# Recognising gas vesicle protein F with an antibody Fv

A surface that mixes charged, polar and aromatic groups makes conflicting demands on a binder. Covering nonpolar side chains is generally favourable, but every polar group buried along with them loses water and needs a new partner. The site considered here, on gas vesicle protein F (GvpF) of Haloferax mediterranei, posed this problem across helices, strands and loops.

Target sequence: MSDNLYTYGVIEQEDIELEIDGVAGAERVYTVDYRTLSAVVSDIDTTDPERTDEDVQVHNTVLQHVLEYDGGRTVVPMSFGMAFKNGRTLKGVMRGARRALRSALNDIEGTVELGVKIITSSEGGVSHDAIRADIGDRLSELSINETENDLFSDRLVVNKSYLVARDRRDDFDAAIDTIEEEYGDELTVQYTGPWAPYNFVDIHIGADQQRGR

Starting Fv: VH: EVQLVESGGGLVKPGGSLRLSCAASGFTFSSYAMSWVRQTPEKRLEWVATISSGGSYTYFPDSVQGRFTISRDNAKNSLYLQMNSLRAEDTAVYYCARQKYYDFWSGYRAFDIWGQGTTVTVSS VL: DIVMTQTPLSLSVTPGQPASISCKSSQSLYHSDGETYLNWYLQKPGQSPQLLIYYVSNRFSGVPDRFSGSGSGTDFTLKISRVEAEDVGVYYCMQGIHLPYTFGGGTKVEIK

The two are predicted to dock like this:
Amino acid sequence: MSDNLYTYGVIEQEDIELEIDGVAGAERVYTVDYRTLSAVVSDIDTTDPERTDEDVQVHNTVLQHVLEYDGGRTVVPMSFGMAFKNGRTLKGVMRGARRALRSALNDIEGTVELGVKIITSSEGGVSHDAIRADIGDRLSELSINETENDLFSDRLVVNKSYLVARDRRDDFDAAIDTIEEEYGDELTVQYTGPWAPYNFVDIHIGADQQRGR
Amino acid sequence: EVQLVESGGGLVKPGGSLRLSCAASGFTFSSYAMSWVRQTPEKRLEWVATISSGGSYTYFPDSVQGRFTISRDNAKNSLYLQMNSLRAEDTAVYYCARQKYYDFWSGYRAFDIWGQGTTVTVSS
Amino acid sequence: DIVMTQTPLSLSVTPGQPASISCKSSQSLYHSDGETYLNWYLQKPGQSPQLLIYYVSNRFSGVPDRFSGSGSGTDFTLKISRVEAEDVGVYYCMQGIHLPYTFGGGTKVEIK
């Protein structure tokens, strides 16, 4: 029987226990406290979990659930695969990263990340710049920050991540719905989230702390 | 049998221009985003330019923005890099690179096929 | 720009022994689409770079299974379980999450 802990993210200290699916077949997600912080974890039989598409989805689903559970909270997400030998090792990593975790929690307080990708029904053309400008203006007004991602296909006209305050989320959802109605079959929108703000935190927690695994 | 073959490198003075070409064969060229990546004399790899599969979107780092232009002719299976206002720091081996397709949403973020490179030397 | 830091700068390995190369990014390479955009390339002496591992742990076609990638977030590792003479060269990591795409400084692997 191992004491290994798989870590999903860090929140303000709070006791949480959820009977939901976790990485590597875990059936319970709970918190381990370190001072004013809590790590969101599940039990795991290894410190080197296999990265499968299924478990990456489970990892993101757990973070999404914690983000929204019981009125929601601020979540600093950890990357997939952060597993520790025991609670003492995990707490040691949290101790070493305490200031960075605190700063990240402050920077993203009360926010979520939303992803927007938009595909046109036709390749290129003069209207793509106008569509990008129109949609960009409408969504940027509703967000705190955004990150533009690459456009590799001539049909992909928007590929952005948005940092959105929770109290503006309904407005953002409505803007997406309005865009879909106005453009009809000319566009296909992939709208994802809410996510813990992966693309808006600057935290370097990982391999150095995992060397003791 | 997938091949990328660069040409057009040479010696040029600062402020000069060169046009690099890349001939593609063995795959459906128009289905892939394409890039130029250069390797400096210090052996550092630097991304230089990307062009979308149909040619509508181009991207450059700040170091070459406004001086370099990337283009493609899908009918001729050819990729081009026009380099203007060349500087000593542009001296490098220039590679044509195909961006790997993984899937529609997350593909094109790695370079799976590289040419043999063409050398550009910018010197007085 | 995302800074990619590789360690060690060089590695001298007895044939048949394992090797491990570290790559650390200045920002998370995990995207909200569920993928992590960290790639590994090998440049053998006198050759152009070749893709080894894409998106952390996926071996590119034809890459032997003695190569494996792992890691998450900002910290990544390339392992060679048993180094062979043909594995000599410079190994580069690269992030593909945000423009400008950036490479690590390289790790030279040599045989003792």

All structures were computed models, and the binding outcomes were predicted from them rather than measured. The prefixes H: and L: mark the binder's heavy and light chains, while unprefixed residues belong to GvpF. Numbering is sequential along each chain, not by an antibody convention. Each mutant was made from the parent sequence, meaning the best design at that point. The first parent, the starting Fv, had no reliably modelled binding orientation.

## 1. Light-chain positions 32 and 33

L:p.Ser32Arg with L:p.Asp33Tyr was predicted to leave binding as poor as before. These substitutions gave CDR-L1 a positive charge and an aromatic ring while removing an acid, but no dependable contacts emerged. Neither was kept.

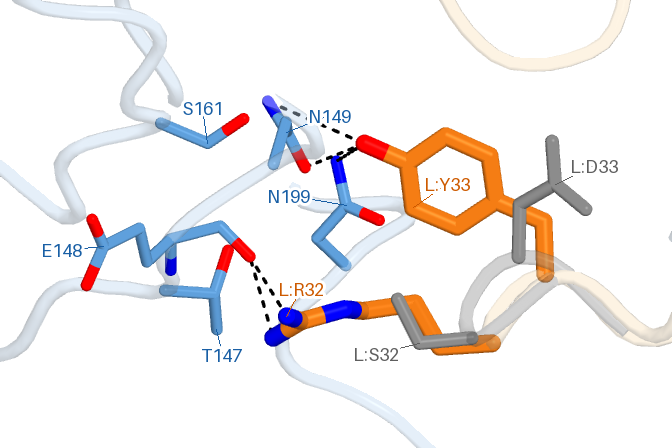
L:p.Ser32Arg and L:p.Asp33Tyr near Glu148, Asn149 and Asn199, with the old binder laid onto the new pose (old side chains gray, new ones orange, target residues blue). In every panel, a dashed line is a polar contact in that particular model; some don't hold up in repeat predictions, and the text doesn't count them.

## 2. CDR-H3 and CDR-L1 together

The mutant combining H:p.Trp105Tyr, L:p.Ser32Gln and L:p.Asp33Tyr was expected to be an equally poor binder. With a smaller aromatic in CDR-H3 and an amide beside the light-chain tyrosine, the Fv still could not be placed with confidence, and the parent sequence stood.

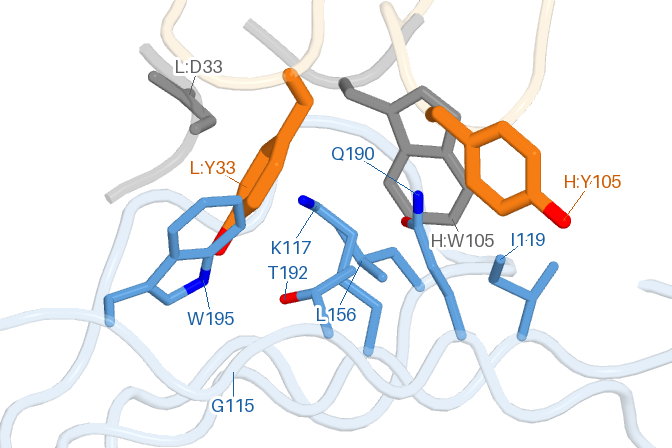
H:p.Trp105Tyr and L:p.Asp33Tyr, shown with Lys117, Ile119, Gln190 and Trp195.

## 3. Redistributing light-chain tyrosines

Together, L:p.Tyr30Leu, L:p.Asp33Tyr and L:p.Tyr55Glu brought no predicted change in binding. Two rings were removed and another added, but the orientation remained too uncertain for a structural interpretation. The set was dropped.

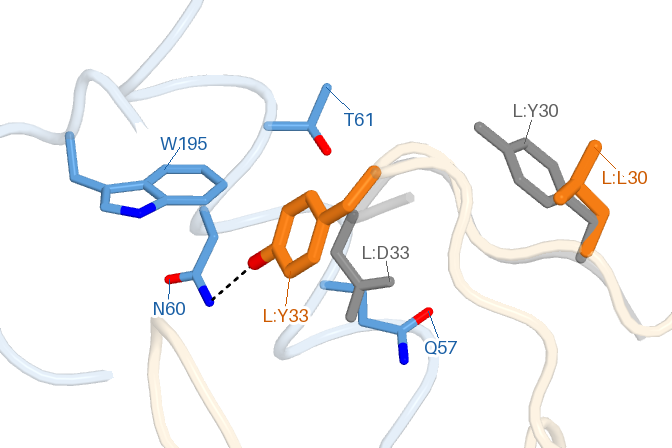
L:p.Asp33Tyr and L:p.Tyr30Leu with Gln57, Asn60, Thr61 and Trp195, the old binder overlaid on the new pose.

## 4. Two glycines and an aspartate

Binding was predicted to remain just as poor with H:p.Gly107Asp, L:p.Asp33Tyr and L:p.Gly34Asn. Replacing glycine generally restricts a loop's backbone, yet no well-defined complex resulted. The starting Fv remained the parent sequence.

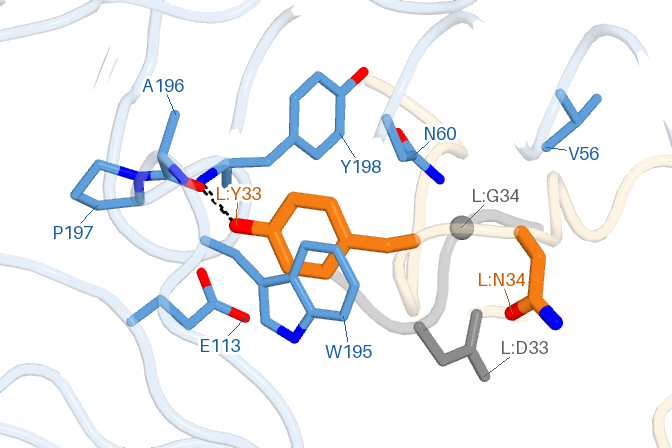
L:p.Asp33Tyr and L:p.Gly34Asn with Asn60, Glu113, Trp195 and Tyr198, the old binder overlaid on the new pose.

## 5. Substitutions across four loops

The combination of H:p.Lys100Thr, H:p.Gly107Asp, L:p.Asp33Tyr, L:p.Asn58Lys and L:p.Leu99Arg was predicted to boost binding greatly. A credible complex appeared, in which L:Lys58 formed a salt bridge with Asp53, and L:Arg99 lay against Asp150 and paired with its charge. The original asparagine and leucine could not have supplied such ion pairs.

L:Tyr33 rested on Trp195, hydrogen-bonded to Thr192 and Trp195, and used its backbone to bond to Asn60. H:Asp107 lay against Phe152, whereas H:Thr100 had no persistent partner.

No substitution could be credited alone. L:Tyr33 and H:Asp107 had both been present in mutant 4, so matching the target's acids with cations was a plausible, though unisolated, contribution. All five passed into the new parent sequence.

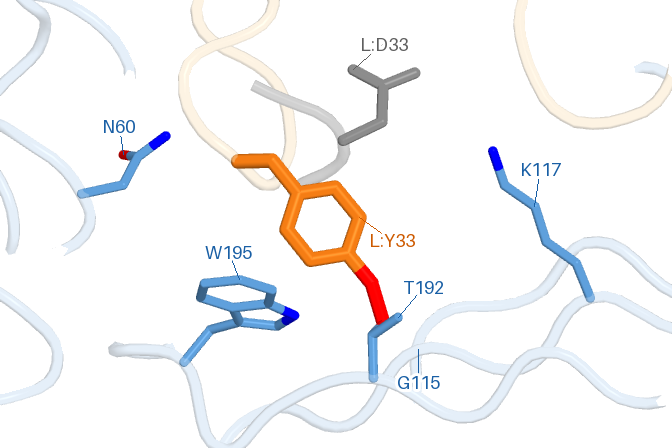
L:p.Asp33Tyr, shown with Asn60, Thr192 and Trp195.

## 6. Heavy-chain positions 53, 54 and 109

With H:p.Ser53Thr, H:p.Gly54His and H:p.Arg109Thr, the Fv was expected to bind about as well as its parent. The backbone hydrogen bonds from H:53 to Phe152 and Asp154, and from H:54 to Asp154, survived. H:Thr53 added a bond to Asp154, while H:His54 leaned on that residue and bonded to Glu123. However, H:Thr109 only grazed Phe152, against which the longer arginine had packed, and H:Asp107 lost its contact with that ring. Gains and losses may have cancelled, and the parent sequence was retained.

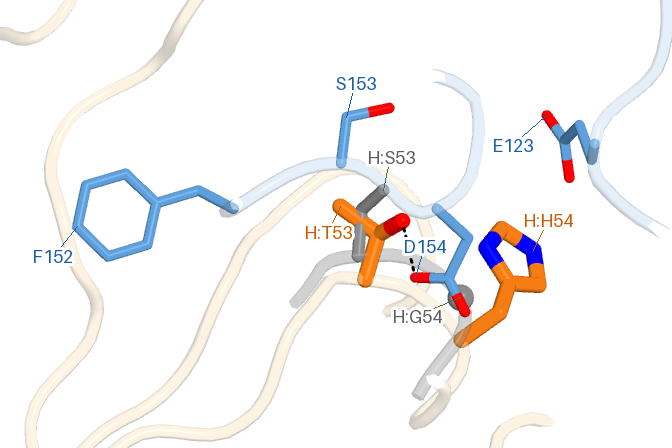
H:p.Ser53Thr and H:p.Gly54His with Glu123, Phe152, Ser153 and Asp154.

## 7. Four positions in CDR-H2

H:p.Ser53Tyr, H:p.Gly55His, H:p.Ser56Leu and H:p.Tyr57Thr were jointly predicted to diminish binding sharply. In the parent, H:Ser53, H:Gly55 and H:Ser56 had offered backbone hydrogen bonds to Asp154, supplemented by the H:Ser56 hydroxyl. H:Tyr57 had covered Leu151 and Asp154 and bonded to His128.

The mutant had no reliable orientation and was discarded. Bulkier side chains may have distorted the loop around the carboxylate, although losing the hydroxyl or the H:Tyr57 ring could also have been responsible.

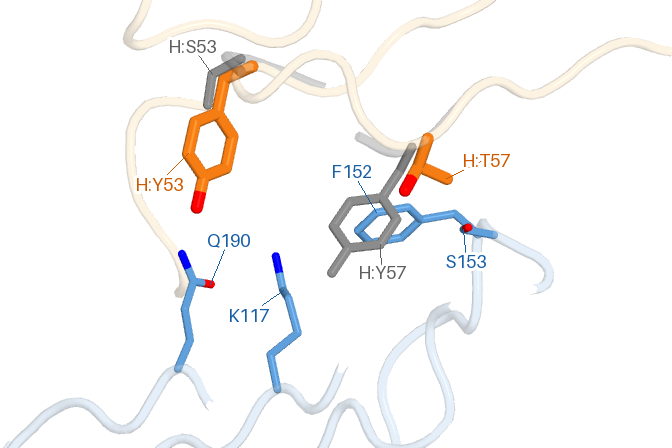
H:p.Tyr57Thr and H:p.Ser53Tyr with Lys117, Phe152, Ser153 and Gln190, the old binder overlaid on the new pose.

## 8. Hydroxyl residues in CDR-H1 and CDR-L1

A stronger binder was expected from H:p.Ser31Lys, L:p.Ser28Arg, L:p.Ser32Asn and L:p.Thr36Asn. L:Arg28 preserved the serine's hydrogen bond to Ser79 and also reached the backbone of Val201, a role suited to a long donor side chain. Elsewhere, H:Tyr57 gained bonds to Arg132 and the Leu156 backbone.

In exchange, the bonds from L:Ser32 to Glu113 and Asn199, and from L:Thr36 to Arg51, gave way to glancing contacts. Neither residue at H:31 engaged the target steadily. The arginine's reach offered one explanation for the gain, but it was not tested alone. This mutant became the parent sequence.

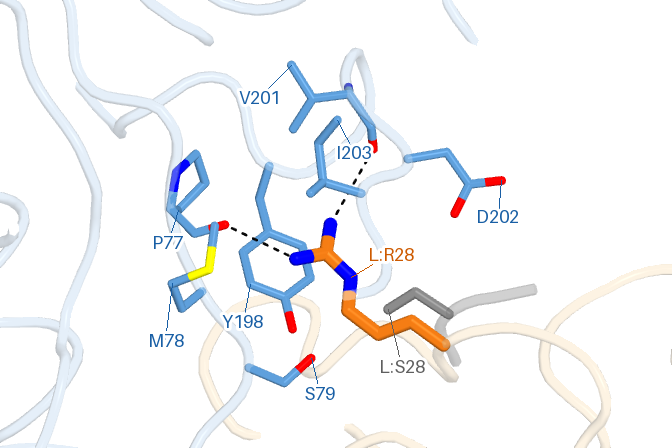
L:p.Ser28Arg, shown with Pro77, Ser79, Val201 and Ile203.

## 9. A histidine in each chain

Introducing H:p.Gln99His and L:p.Tyr55His was predicted to boost binding. H:His99 packed against Phe152 as the glutamine had, and its flat ring may have suited that aromatic partner better. L:His55 brushed Arg51, where the tyrosine had made no lasting contact.

The contacts did not fully explain the gain, since H:Tyr57 lost Arg132, H:Asp107 lost Phe152, and L:Asp75 approached the like-charged Asp208. Both histidines were carried forward.

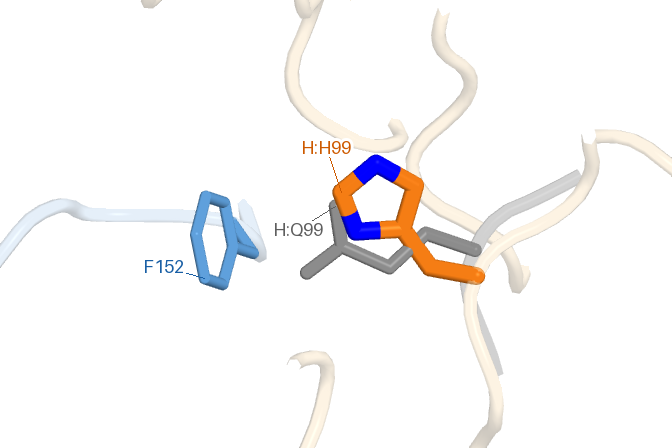
H:p.Gln99His beside Phe152.

## 10. Three tyrosines

The mutant bearing H:p.Tyr59Lys, H:p.Tyr108Val and L:p.Tyr30Phe was expected to be a far weaker binder. H:Tyr59 had lain against Asp150 and bonded to the Leu151 backbone, H:Tyr108 had contacted Phe152, and L:Tyr30 had met Tyr198. Afterwards, no trustworthy complex remained. Lysine and valine both lack a broad ring face, which made them the likelier causes, but a role for the L:Tyr30 hydroxyl could not be excluded. The parent sequence kept its tyrosines.

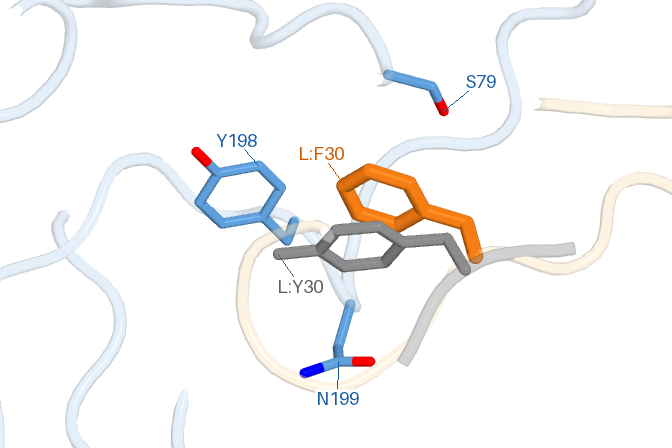
L:p.Tyr30Phe with Ser79, Tyr198 and Asn199.

## 11. Heavy-chain positions 35 and 108

H:p.Ser35His with H:p.Tyr108His left predicted binding essentially unchanged. H:His108 gave up the tyrosine's packing against Phe152, which H:His35, unlike the serine, just reached. H:Trp105 lost its contacts with Lys117 and Ile119, while H:Tyr57 regained Arg132 and H:Ser52 met Ser153. The H:Tyr108 contact thus appeared dispensable in this setting, suggesting that its loss alone did not explain mutant 10. Neither substitution was adopted.

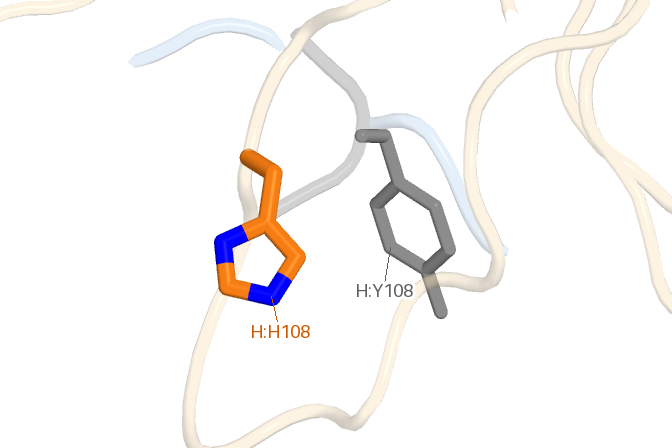
H:p.Tyr108His, with the old binder overlaid on the new pose and no target residue near enough to draw.

## 12. Light-chain position 60

On its own, L:p.Phe60Ala was predicted to have little effect on binding. Neither side chain contacted GvpF steadily, which probably explained the tolerance. New contacts elsewhere, including H:Tyr102 with Phe152 and Ser153, brought no clear advantage, and the parent sequence stayed.

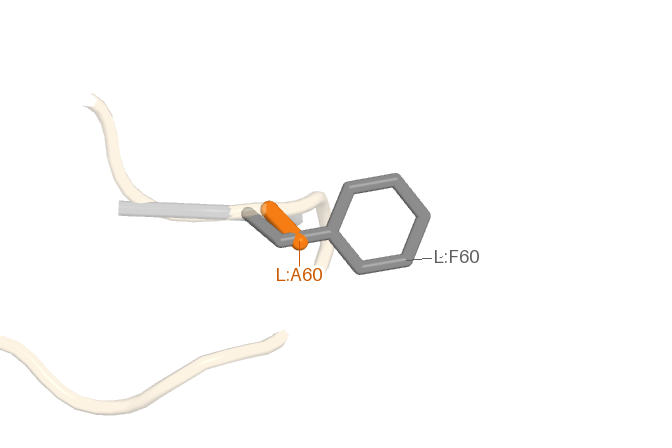
L:p.Phe60Ala, with no target residue near enough to draw.

## 13. Light-chain positions 32 and 60

Pairing L:p.Asn32Ser with L:p.Phe60Ala was predicted to diminish binding. L:Asn32 had only skimmed Asn149, and the restored serine found no steady partner. Because the alanine alone had been neutral, the comparison implicated L:32, at least in this background.

So faint a contact hardly explained the loss, and the effect may have been indirect. H:Phe104 left Arg155, H:Tyr57 left Asp154, and H:Trp105 lost its backbone bond to Lys117, although H:Tyr102 gained contacts. The mutant was set aside.

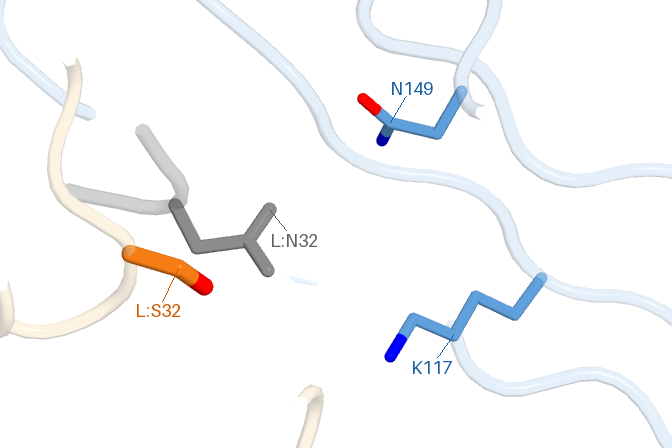
L:p.Asn32Ser, shown with Lys117 and Asn149.

## 14. An isoleucine in each chain

Neither a stronger nor a weaker binder was expected from H:p.Ile113Val and L:p.Ile97Thr. Both positions lacked persistent target contacts before and after. The close approach of L:Asp75 to Asp208 disappeared without evident benefit, and the substitutions were not kept.

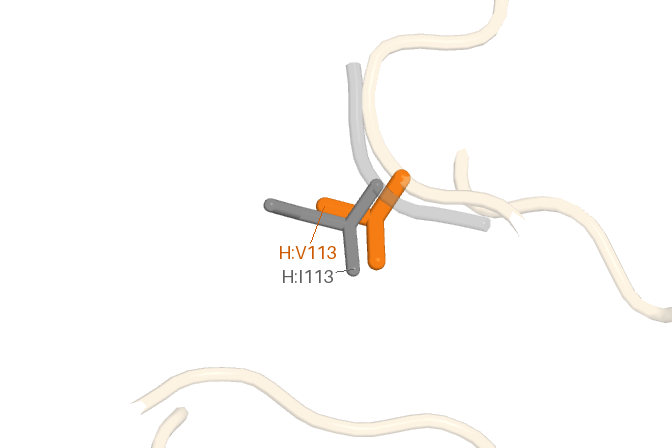
H:p.Ile113Val, with no target residue near enough to draw.

## The resulting design

Mutant 9, which also carried the substitutions of mutants 5 and 8, was the best overall. It was expected to be a far stronger binder than the starting Fv, although its interface was modelled with only moderate confidence.

Final Fv: VH: EVQLVESGGGLVKPGGSLRLSCAASGFTFSKYAMSWVRQTPEKRLEWVATISSGGSYTYFPDSVQGRFTISRDNAKNSLYLQMNSLRAEDTAVYYCARHTYYDFWSDYRAFDIWGQGTTVTVSS VL: DIVMTQTPLSLSVTPGQPASISCKSSQRLYHNYGENYLNWYLQKPGQSPQLLIYHVSKRFSGVPDRFSGSGSGTDFTLKISRVEAEDVGVYYCMQGIHRPYTFGGGTKVEIK

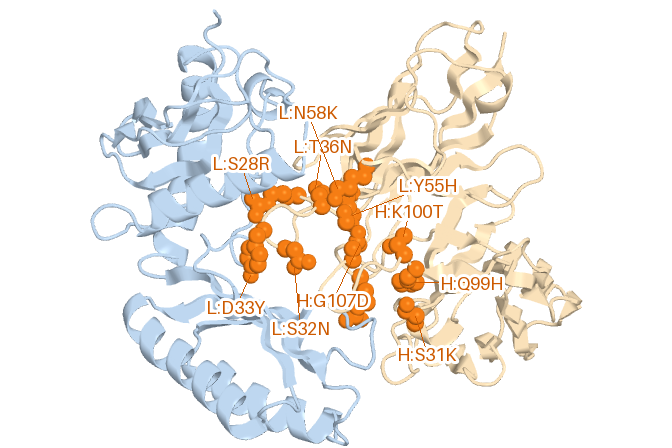
The whole final complex, with GvpF pale blue, the binder pale orange and side chains that differ from the start as orange spheres.

## What GvpF asked of a binder

The predictions favoured a close grip on the target loop from Asp150 to Leu156. Small residues at H:52 to H:56 surrounded Asp154 with backbone and hydroxyl hydrogen bonds, flanked by tyrosines at H:57 and H:59. Phe152 sat among the compact H:Ala33, H:Thr50 and H:Ser52 and the larger H:His99, H:Tyr108 and H:Arg109. Nearby, H:Phe104 met Arg155, and H:Trp105 covered the strand residues Lys117, Ile119, Thr188 and Gln190.

On the light chain, the favoured design placed cations at L:58 and L:99, opposite Asp53 and Asp150, and a long donor at L:28, where arginine bonded to the backbone of Pro77, Val201 and Ile203. L:Tyr30 and L:Tyr33 covered the aromatic patch of Trp195 and Tyr198, with L:Tyr33 also bonding to Glu113 and Ser161. Asparagine was preferred to serine at L:32. Most of these preferences rested on grouped substitutions or modelled contacts alone.

The predictions argued most strongly against broadly remodelling CDR-H2 with bulky residues, although threonine at H:53 and histidine at H:54 were tolerated, and against replacing several interface tyrosines at once. Trimming side chains that made no steady contact offered no predicted gain.